# Designing a minibinder against a Marinimicrobia BIG2 domain-containing protein

The target is a BIG2 domain-containing protein from a Marinimicrobia bacterium, and the sequence shown may be just one domain of it.

Target sequence: MKYLKIYLYLPFLLSSLFLSCEDKNASYIQVPSSIVITPVNSILKPNESIQLYSLVIDKNNSKIDEPEVVWSSTNELVASVNQKGLVTTKSKGSVTIIATVGTIQGMAEIVVSTTRRRVLSEMFTSST

Starting binder, 91 residues: MRVEVEYNGNPVAVEVDRDGDRVVIRYPIEAADRRAASSALNRIRVTVLDDDGEELRRFEWPYLPNAPFPDRIAQGVLTFDEAENRVTIRI

The site lies mainly on the target's strands and loops from Val36 to Ile57, mixing hydrophobic side chains with polar and charged ones. The starting binder lays its fifth strand alongside target Val40 to Ile43, pairing backbone to backbone. All structures and binding effects here are computed by a model, not measured.

Each candidate is made from, and compared with, the running best, initially the starting binder. Substitutions are always in the binder.

## Candidate 1

Problem: What does T79V, in strand 7, do?

Solution: Predicted affinity falls, and the model cannot place the binder confidently. Thr79 has no steady target contact, so the interface does not explain why swapping its hydroxyl for a methyl hurts.

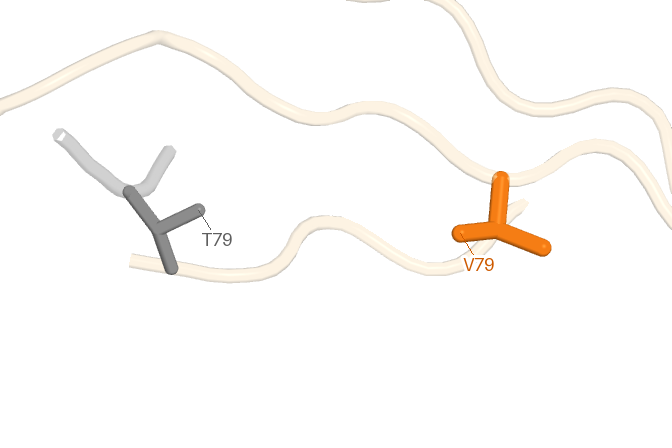
T79V is overlaid on the earlier pose, old side chain gray and new orange, with target residues (blue in close-ups) too distant to draw. Throughout, dashed lines are the polar contacts of just the one model drawn; the discussion ignores those that don't recur across predictions.

## Candidate 2

Problem: How do R58K in strand 5 and Q75K in strand 6 fare together?

Solution: Predicted affinity holds about level. Arg58's backbone hydrogen bond with target Ile43 goes as the pose shifts, and Lys75 gives up Gln75's contacts with target Ser54 and Leu55. Losing Arg58's repulsion with target Arg117 may compensate.

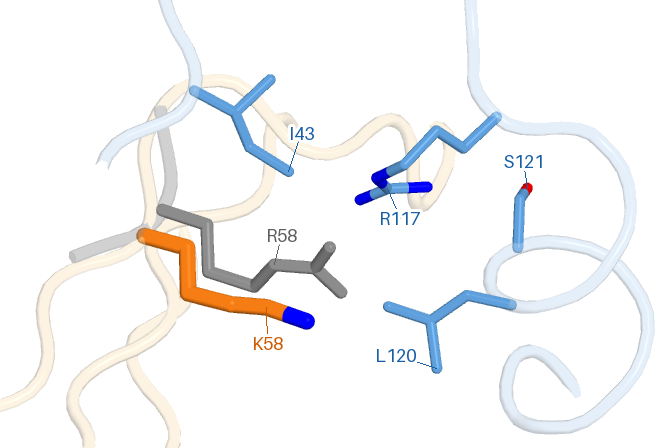
R58K is shown with target Ile43, Arg117, Leu120 and Ser121.

## Candidate 3

Problem: What follows from A74E and Q75S, both in strand 6?

Solution: Predicted affinity rises sharply, making this the running best. In a shifted pose, Glu74 makes a backbone hydrogen bond to target Tyr53, which Ala74 lacked. Ser75 leaves target Ser54 and Leu55 to rest against Ile50 and Gln51, while binder Phe59 trades target Pro39 for Leu44. The smaller serine may let the strand sit closer, but neither substitution can be credited alone.

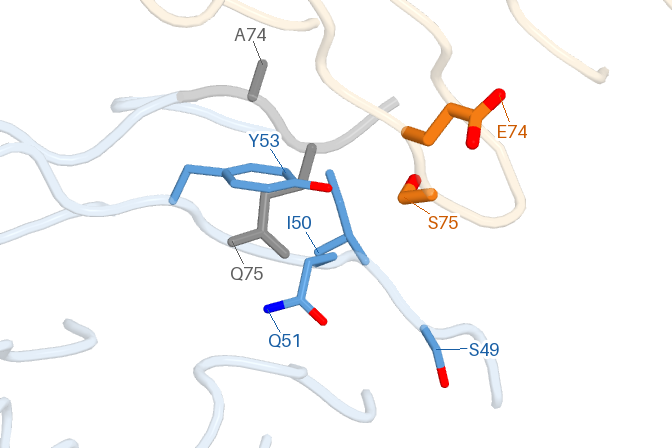
A74E and Q75S are shown in the new pose with target Ser49, Ile50, Gln51 and Tyr53.

## Candidate 4

Problem: What happens with P28R in a loop and R57S in strand 5?

Solution: Predicted affinity falls steeply, with no reliable placement. Arg57 forms a salt bridge with target Glu48, which short, neutral serine cannot supply. Pro28 has no steady target contact but may shape its loop, so either change could contribute.

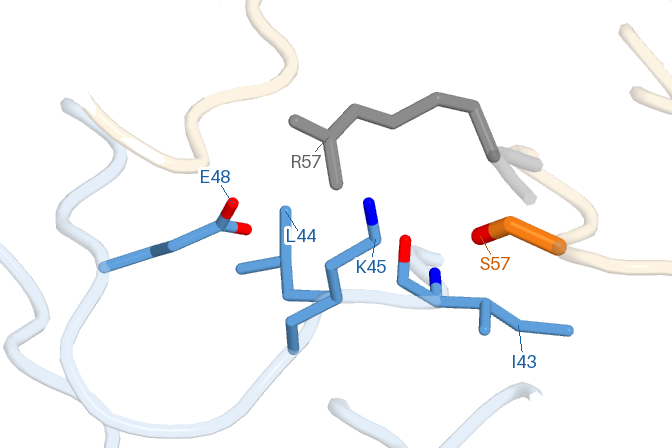
R57S is overlaid on the earlier pose near target Ile43, Leu44, Lys45 and Glu48.

## Candidate 5

Problem: What is the effect of R58Y in strand 5 with E74D in strand 6?

Solution: There is little change in predicted affinity. Like arginine, Tyr58 lies against target Ile43 and pairs with its backbone, suggesting that charge is dispensable here. Asp74 only grazes target Tyr53, losing Glu74's hydrogen bond, while binder Trp61 and Val77 gain packing.

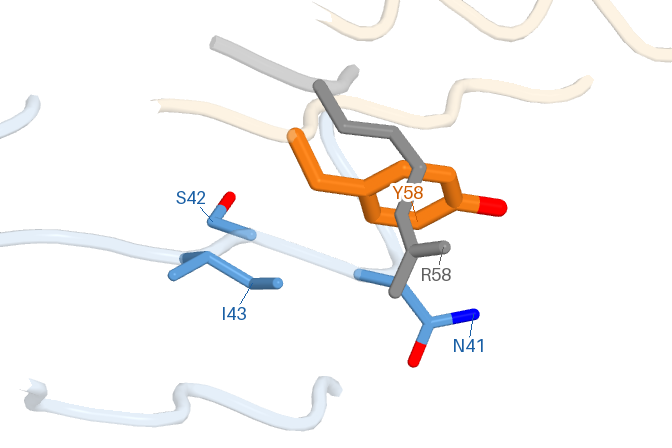
R58Y is shown with target Asn41, Ser42 and Ile43.

## Candidate 6

Problem: How does R57K in strand 5 fare alongside N66P in a loop?

Solution: The pair brings a large fall in predicted affinity and an uncertain binding mode. It alters both Arg57's salt bridge to target Glu48 and the position making a backbone hydrogen bond to target Asn61. Proline also restricts the loop, so the cause is ambiguous.

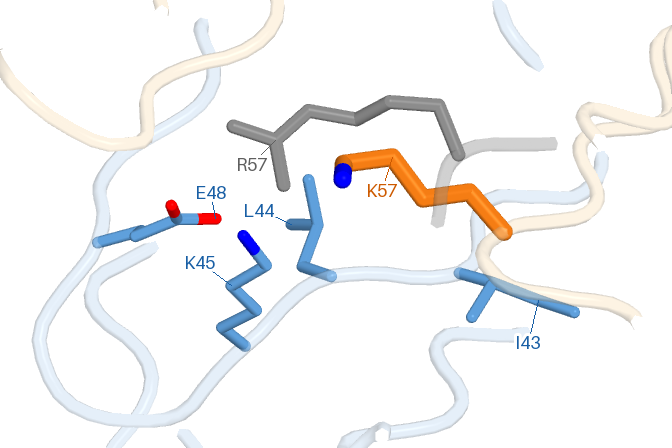
R57K is overlaid on the earlier pose near target Ile43, Leu44, Lys45 and Glu48.

## Candidate 7

Problem: What does the loop substitution E54Q do?

Solution: Predicted affinity falls. Glu54 only brushes target Thr115, and Gln54 has no steady contact. Elsewhere, binder Phe69 loses target Thr38, and binder Ile73 and Glu74 lose target Tyr53. Removing the charge may affect docking indirectly, but local contacts do not explain it.

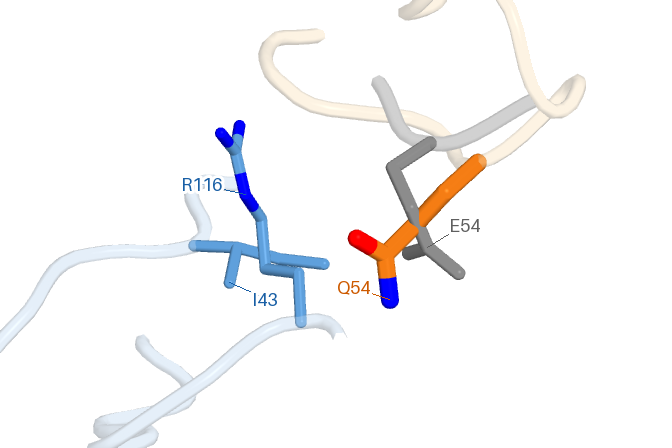
E54Q is shown in the new pose with target Ile43 and Arg116.

## Candidate 8

Problem: What comes of G76A, in the loop after strand 6?

Solution: Predicted affinity falls heavily, and no dependable pose emerges. Gly76 scarcely meets target Ser49, so contacts reveal little. The loop may need a backbone shape that glycine adopts more easily than alanine.

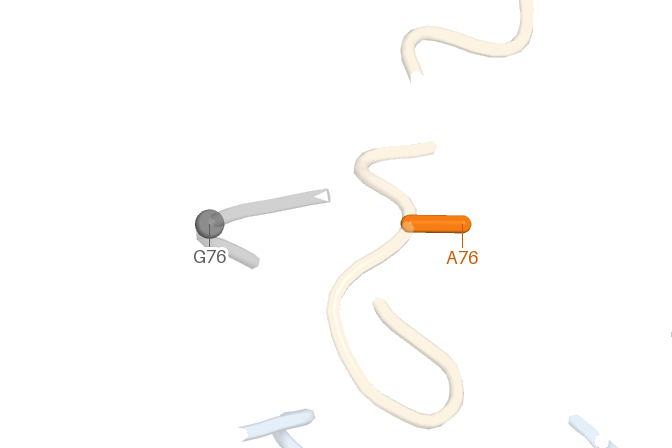
G76A is overlaid on the earlier pose, with no target residue near enough to draw.

## Candidate 9

Problem: What does R57K do by itself?

Solution: Again predicted affinity falls steeply and the placement is unreliable, so this substitution suffices without N66P. Lysine keeps the positive charge, but arginine's longer reach and forked guanidinium group probably suit target Glu48 better.

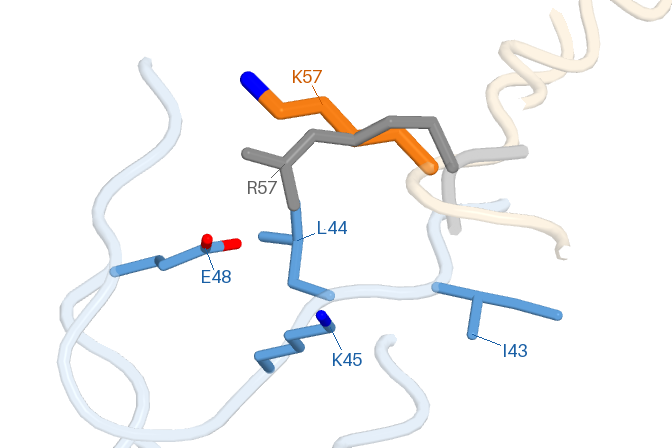
R57K is shown with target Ile43, Leu44, Lys45 and Glu48.

## Candidate 10

Problem: How do R58I in strand 5 and E74F in strand 6 fare?

Solution: A large fall in predicted affinity follows, without a trustworthy pose. Arg58 pairs with target Ile43, and Glu74 bonds to target Tyr53. Both positions tolerate change in candidate 5, so isoleucine's branching or phenylalanine's bulk may be responsible.

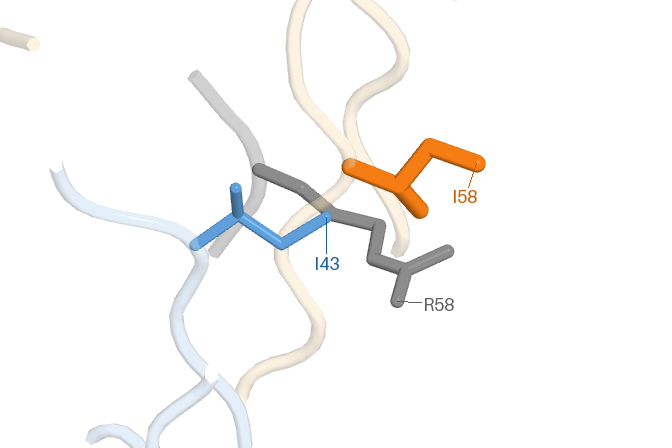
R58I is overlaid on the earlier pose beside target Ile43.

## Candidate 11

Problem: What happens with E60Y, in strand 5?

Solution: Predicted affinity falls sharply. Tyr60 keeps the backbone pairing with target Val40 and Asn41 and packs against both, but loses Glu60's additional hydrogen bond to Asn41. Aromatic packing seems a poor substitute for a carboxylate accepting that bond.

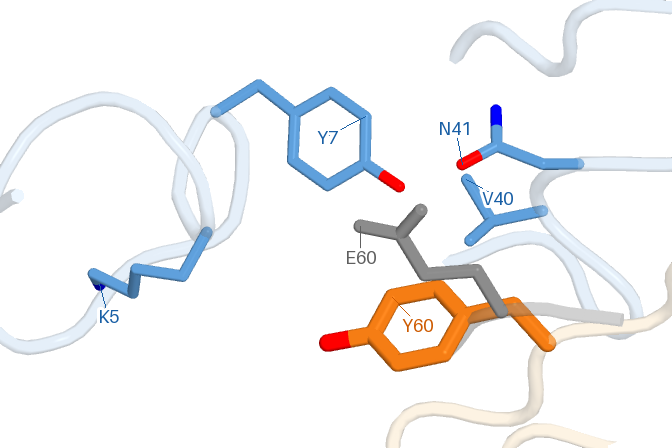
E60Y is shown with target Lys5, Tyr7, Val40 and Asn41.

## Candidate 12

Problem: What about E60N at the same position?

Solution: Predicted affinity falls, though less than with tyrosine. Asn60 preserves the backbone pairing and the packing against target Val40, yet also loses the additional bond to target Asn41. Polarity alone appears insufficient without glutamate's length or charge.

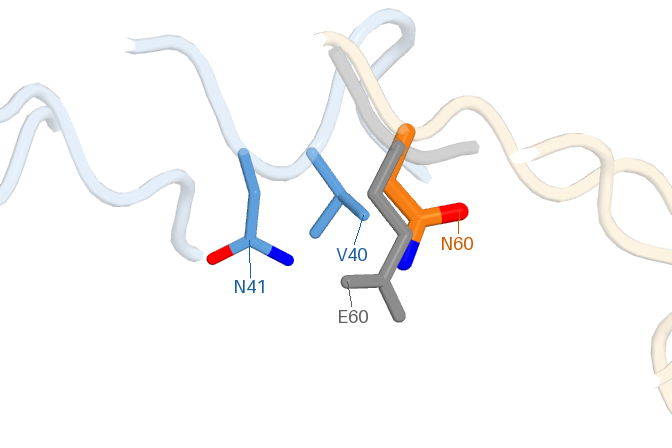
E60N is shown with target Val40 and Asn41.

## Candidate 13

Problem: How does E60P fare?

Solution: The fall in predicted affinity is large, and the model settles on no convincing pose. Proline lacks both the carboxylate and a backbone NH, so it probably disrupts the strand pairing with target Val40 and Asn41 too.

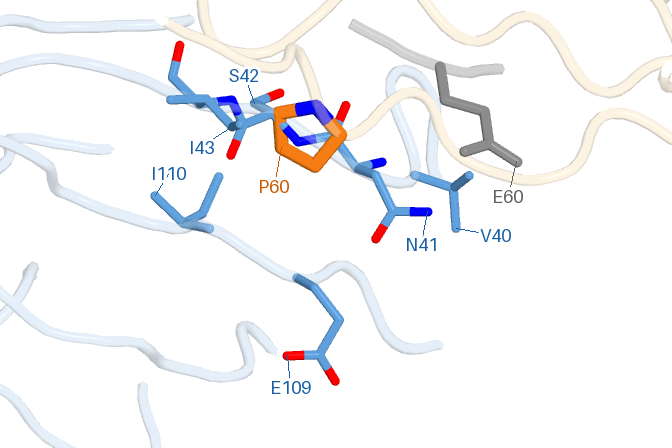
E60P is overlaid on the earlier pose near target Val40 to Ile43, Glu109 and Ile110.

## Candidate 14

Problem: What follows from E60I in strand 5 with A67K in a loop?

Solution: Predicted affinity falls far, leaving the placement in doubt. Isoleucine cannot make glutamate's side-chain bond to target Asn41, consistent with the other losses here. However, Ala67 skims target Leu55 and Asn61, and a long, charged lysine could also interfere.

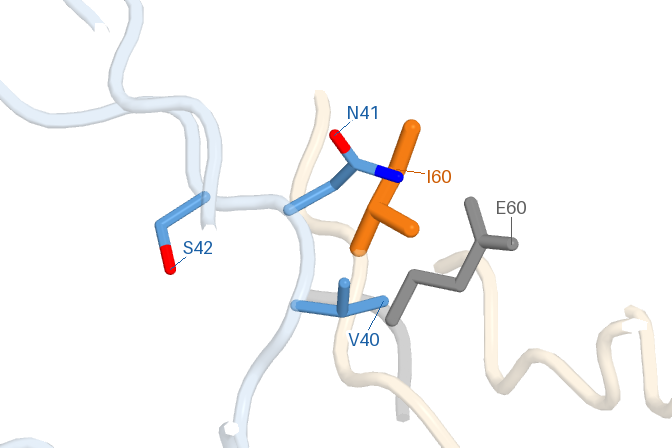
E60I is overlaid on the earlier pose near target Val40, Asn41 and Ser42.

## Candidate 15

Problem: What do R57Y in strand 5 and L78A in strand 7 do?

Solution: Predicted affinity falls steeply. Tyr57 rests against target Ser42 instead of bridging to Glu48, and Ala78 loses Leu78's light contact with target Pro39 and Ile50. The pairing slips: binder Leu56 takes target Ile43, and binder Arg58 moves to target Val40. The salt bridge may help fix the strand's register, though L78A could share responsibility.

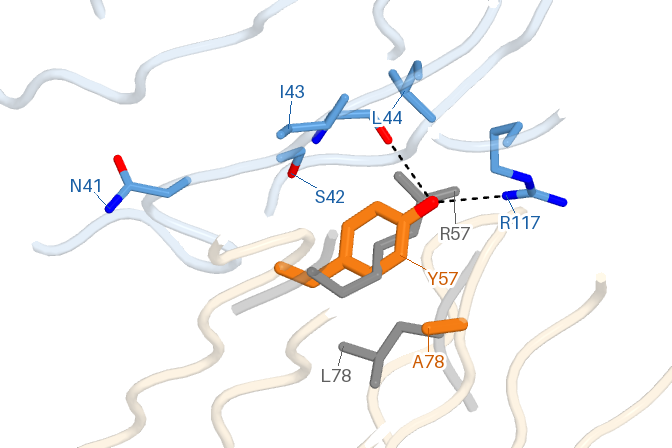
R57Y and L78A are shown in the new pose with target Asn41 to Leu44 and Arg117.

## Candidate 16

Problem: What is the effect of P62V, in strand 5?

Solution: Predicted affinity rises, and this becomes the running best. Contacts explain little: Pro62 packs against target Val36 and Val40, whereas Val62 only grazes Val36. Binder Glu60 gains packing with target Asn41, while binder Glu74 loses its bond to target Tyr53. Valine favors strands and restores a backbone NH, which may improve the pairing edge.

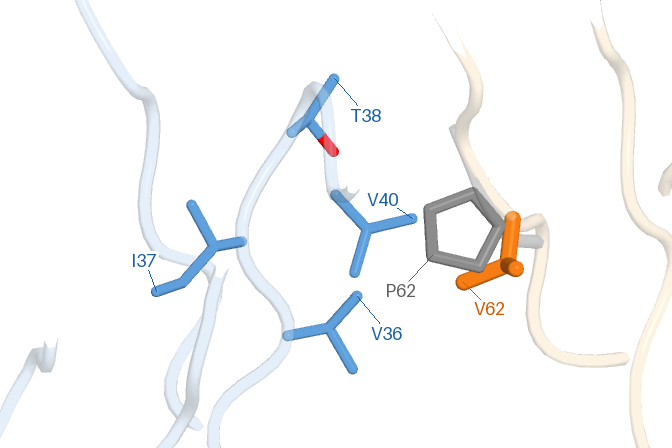
P62V is shown with target Val36, Ile37, Thr38 and Val40.

## Candidate 17

Problem: What comes of V77P, in the loop after strand 6?

Solution: Predicted affinity rises, and the substitution is kept. Val77 lies against target Ile50, while Pro77 meets target Leu44 and may stiffen the loop. Binder Arg58 gains a hydrogen bond to target Asn41, and binder Val62 now packs against target Val36 and makes a backbone hydrogen bond to Thr38. Binder Leu64 and Phe69 lose contact with target Val36 and Thr38, respectively.

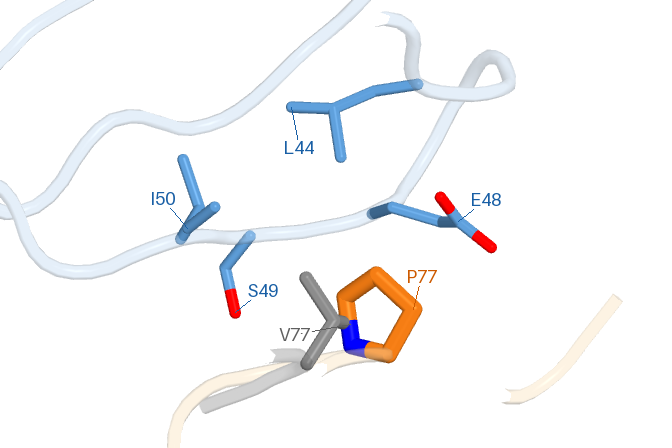
V77P is shown with target Leu44, Glu48, Ser49 and Ile50.

## The resulting design

Candidate 17 is the best overall, carrying P62V, A74E, Q75S and V77P. Its predicted affinity is far above the start's, and its interface is modelled with confidence.

Final sequence: MRVEVEYNGNPVAVEVDRDGDRVVIRYPIEAADRRAASSALNRIRVTVLDDDGEELRRFEWVYLPNAPFPDRIESGPLTFDEAENRVTIRI

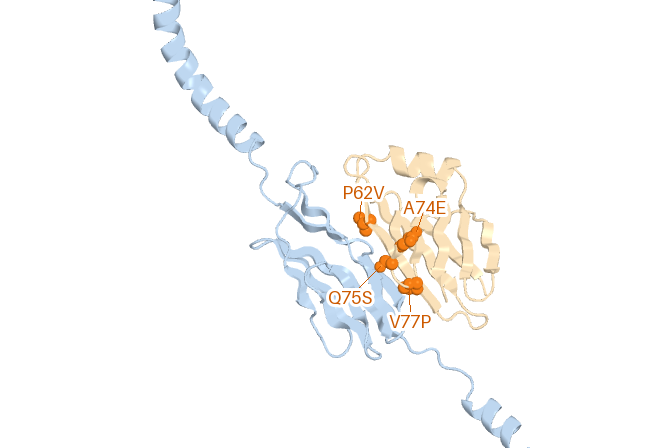
The final complex shows the target in pale blue, the binder in pale orange and the changed side chains as orange spheres.

## What this target wants from a binder

The predictions favor a strand that pairs with the target's backbone, with binder position 58 opposite Ile43, 60 opposite Val40 and Asn41, and valine at 62 beside Thr38. Two side chains appear especially important: binder Arg57 for target Glu48, and binder Glu60 for target Asn41. Position 58 accommodates arginine or tyrosine.

They also favor hydrophobic cover, with binder Phe59 over target Leu44 and Ile50, Pro77 against target Leu44, and Ile73 against target Tyr53. Small, polar Ser75 fits beside target Ile50 and Gln51. It arrives together with Glu74, which has no steady target contact in the final design.

The predictions argue against replacing binder Arg57, even with lysine, replacing Glu60, or putting proline in the pairing strand. They also favor keeping binder Glu54, Gly76 and Thr79, although these make little direct contact with the target.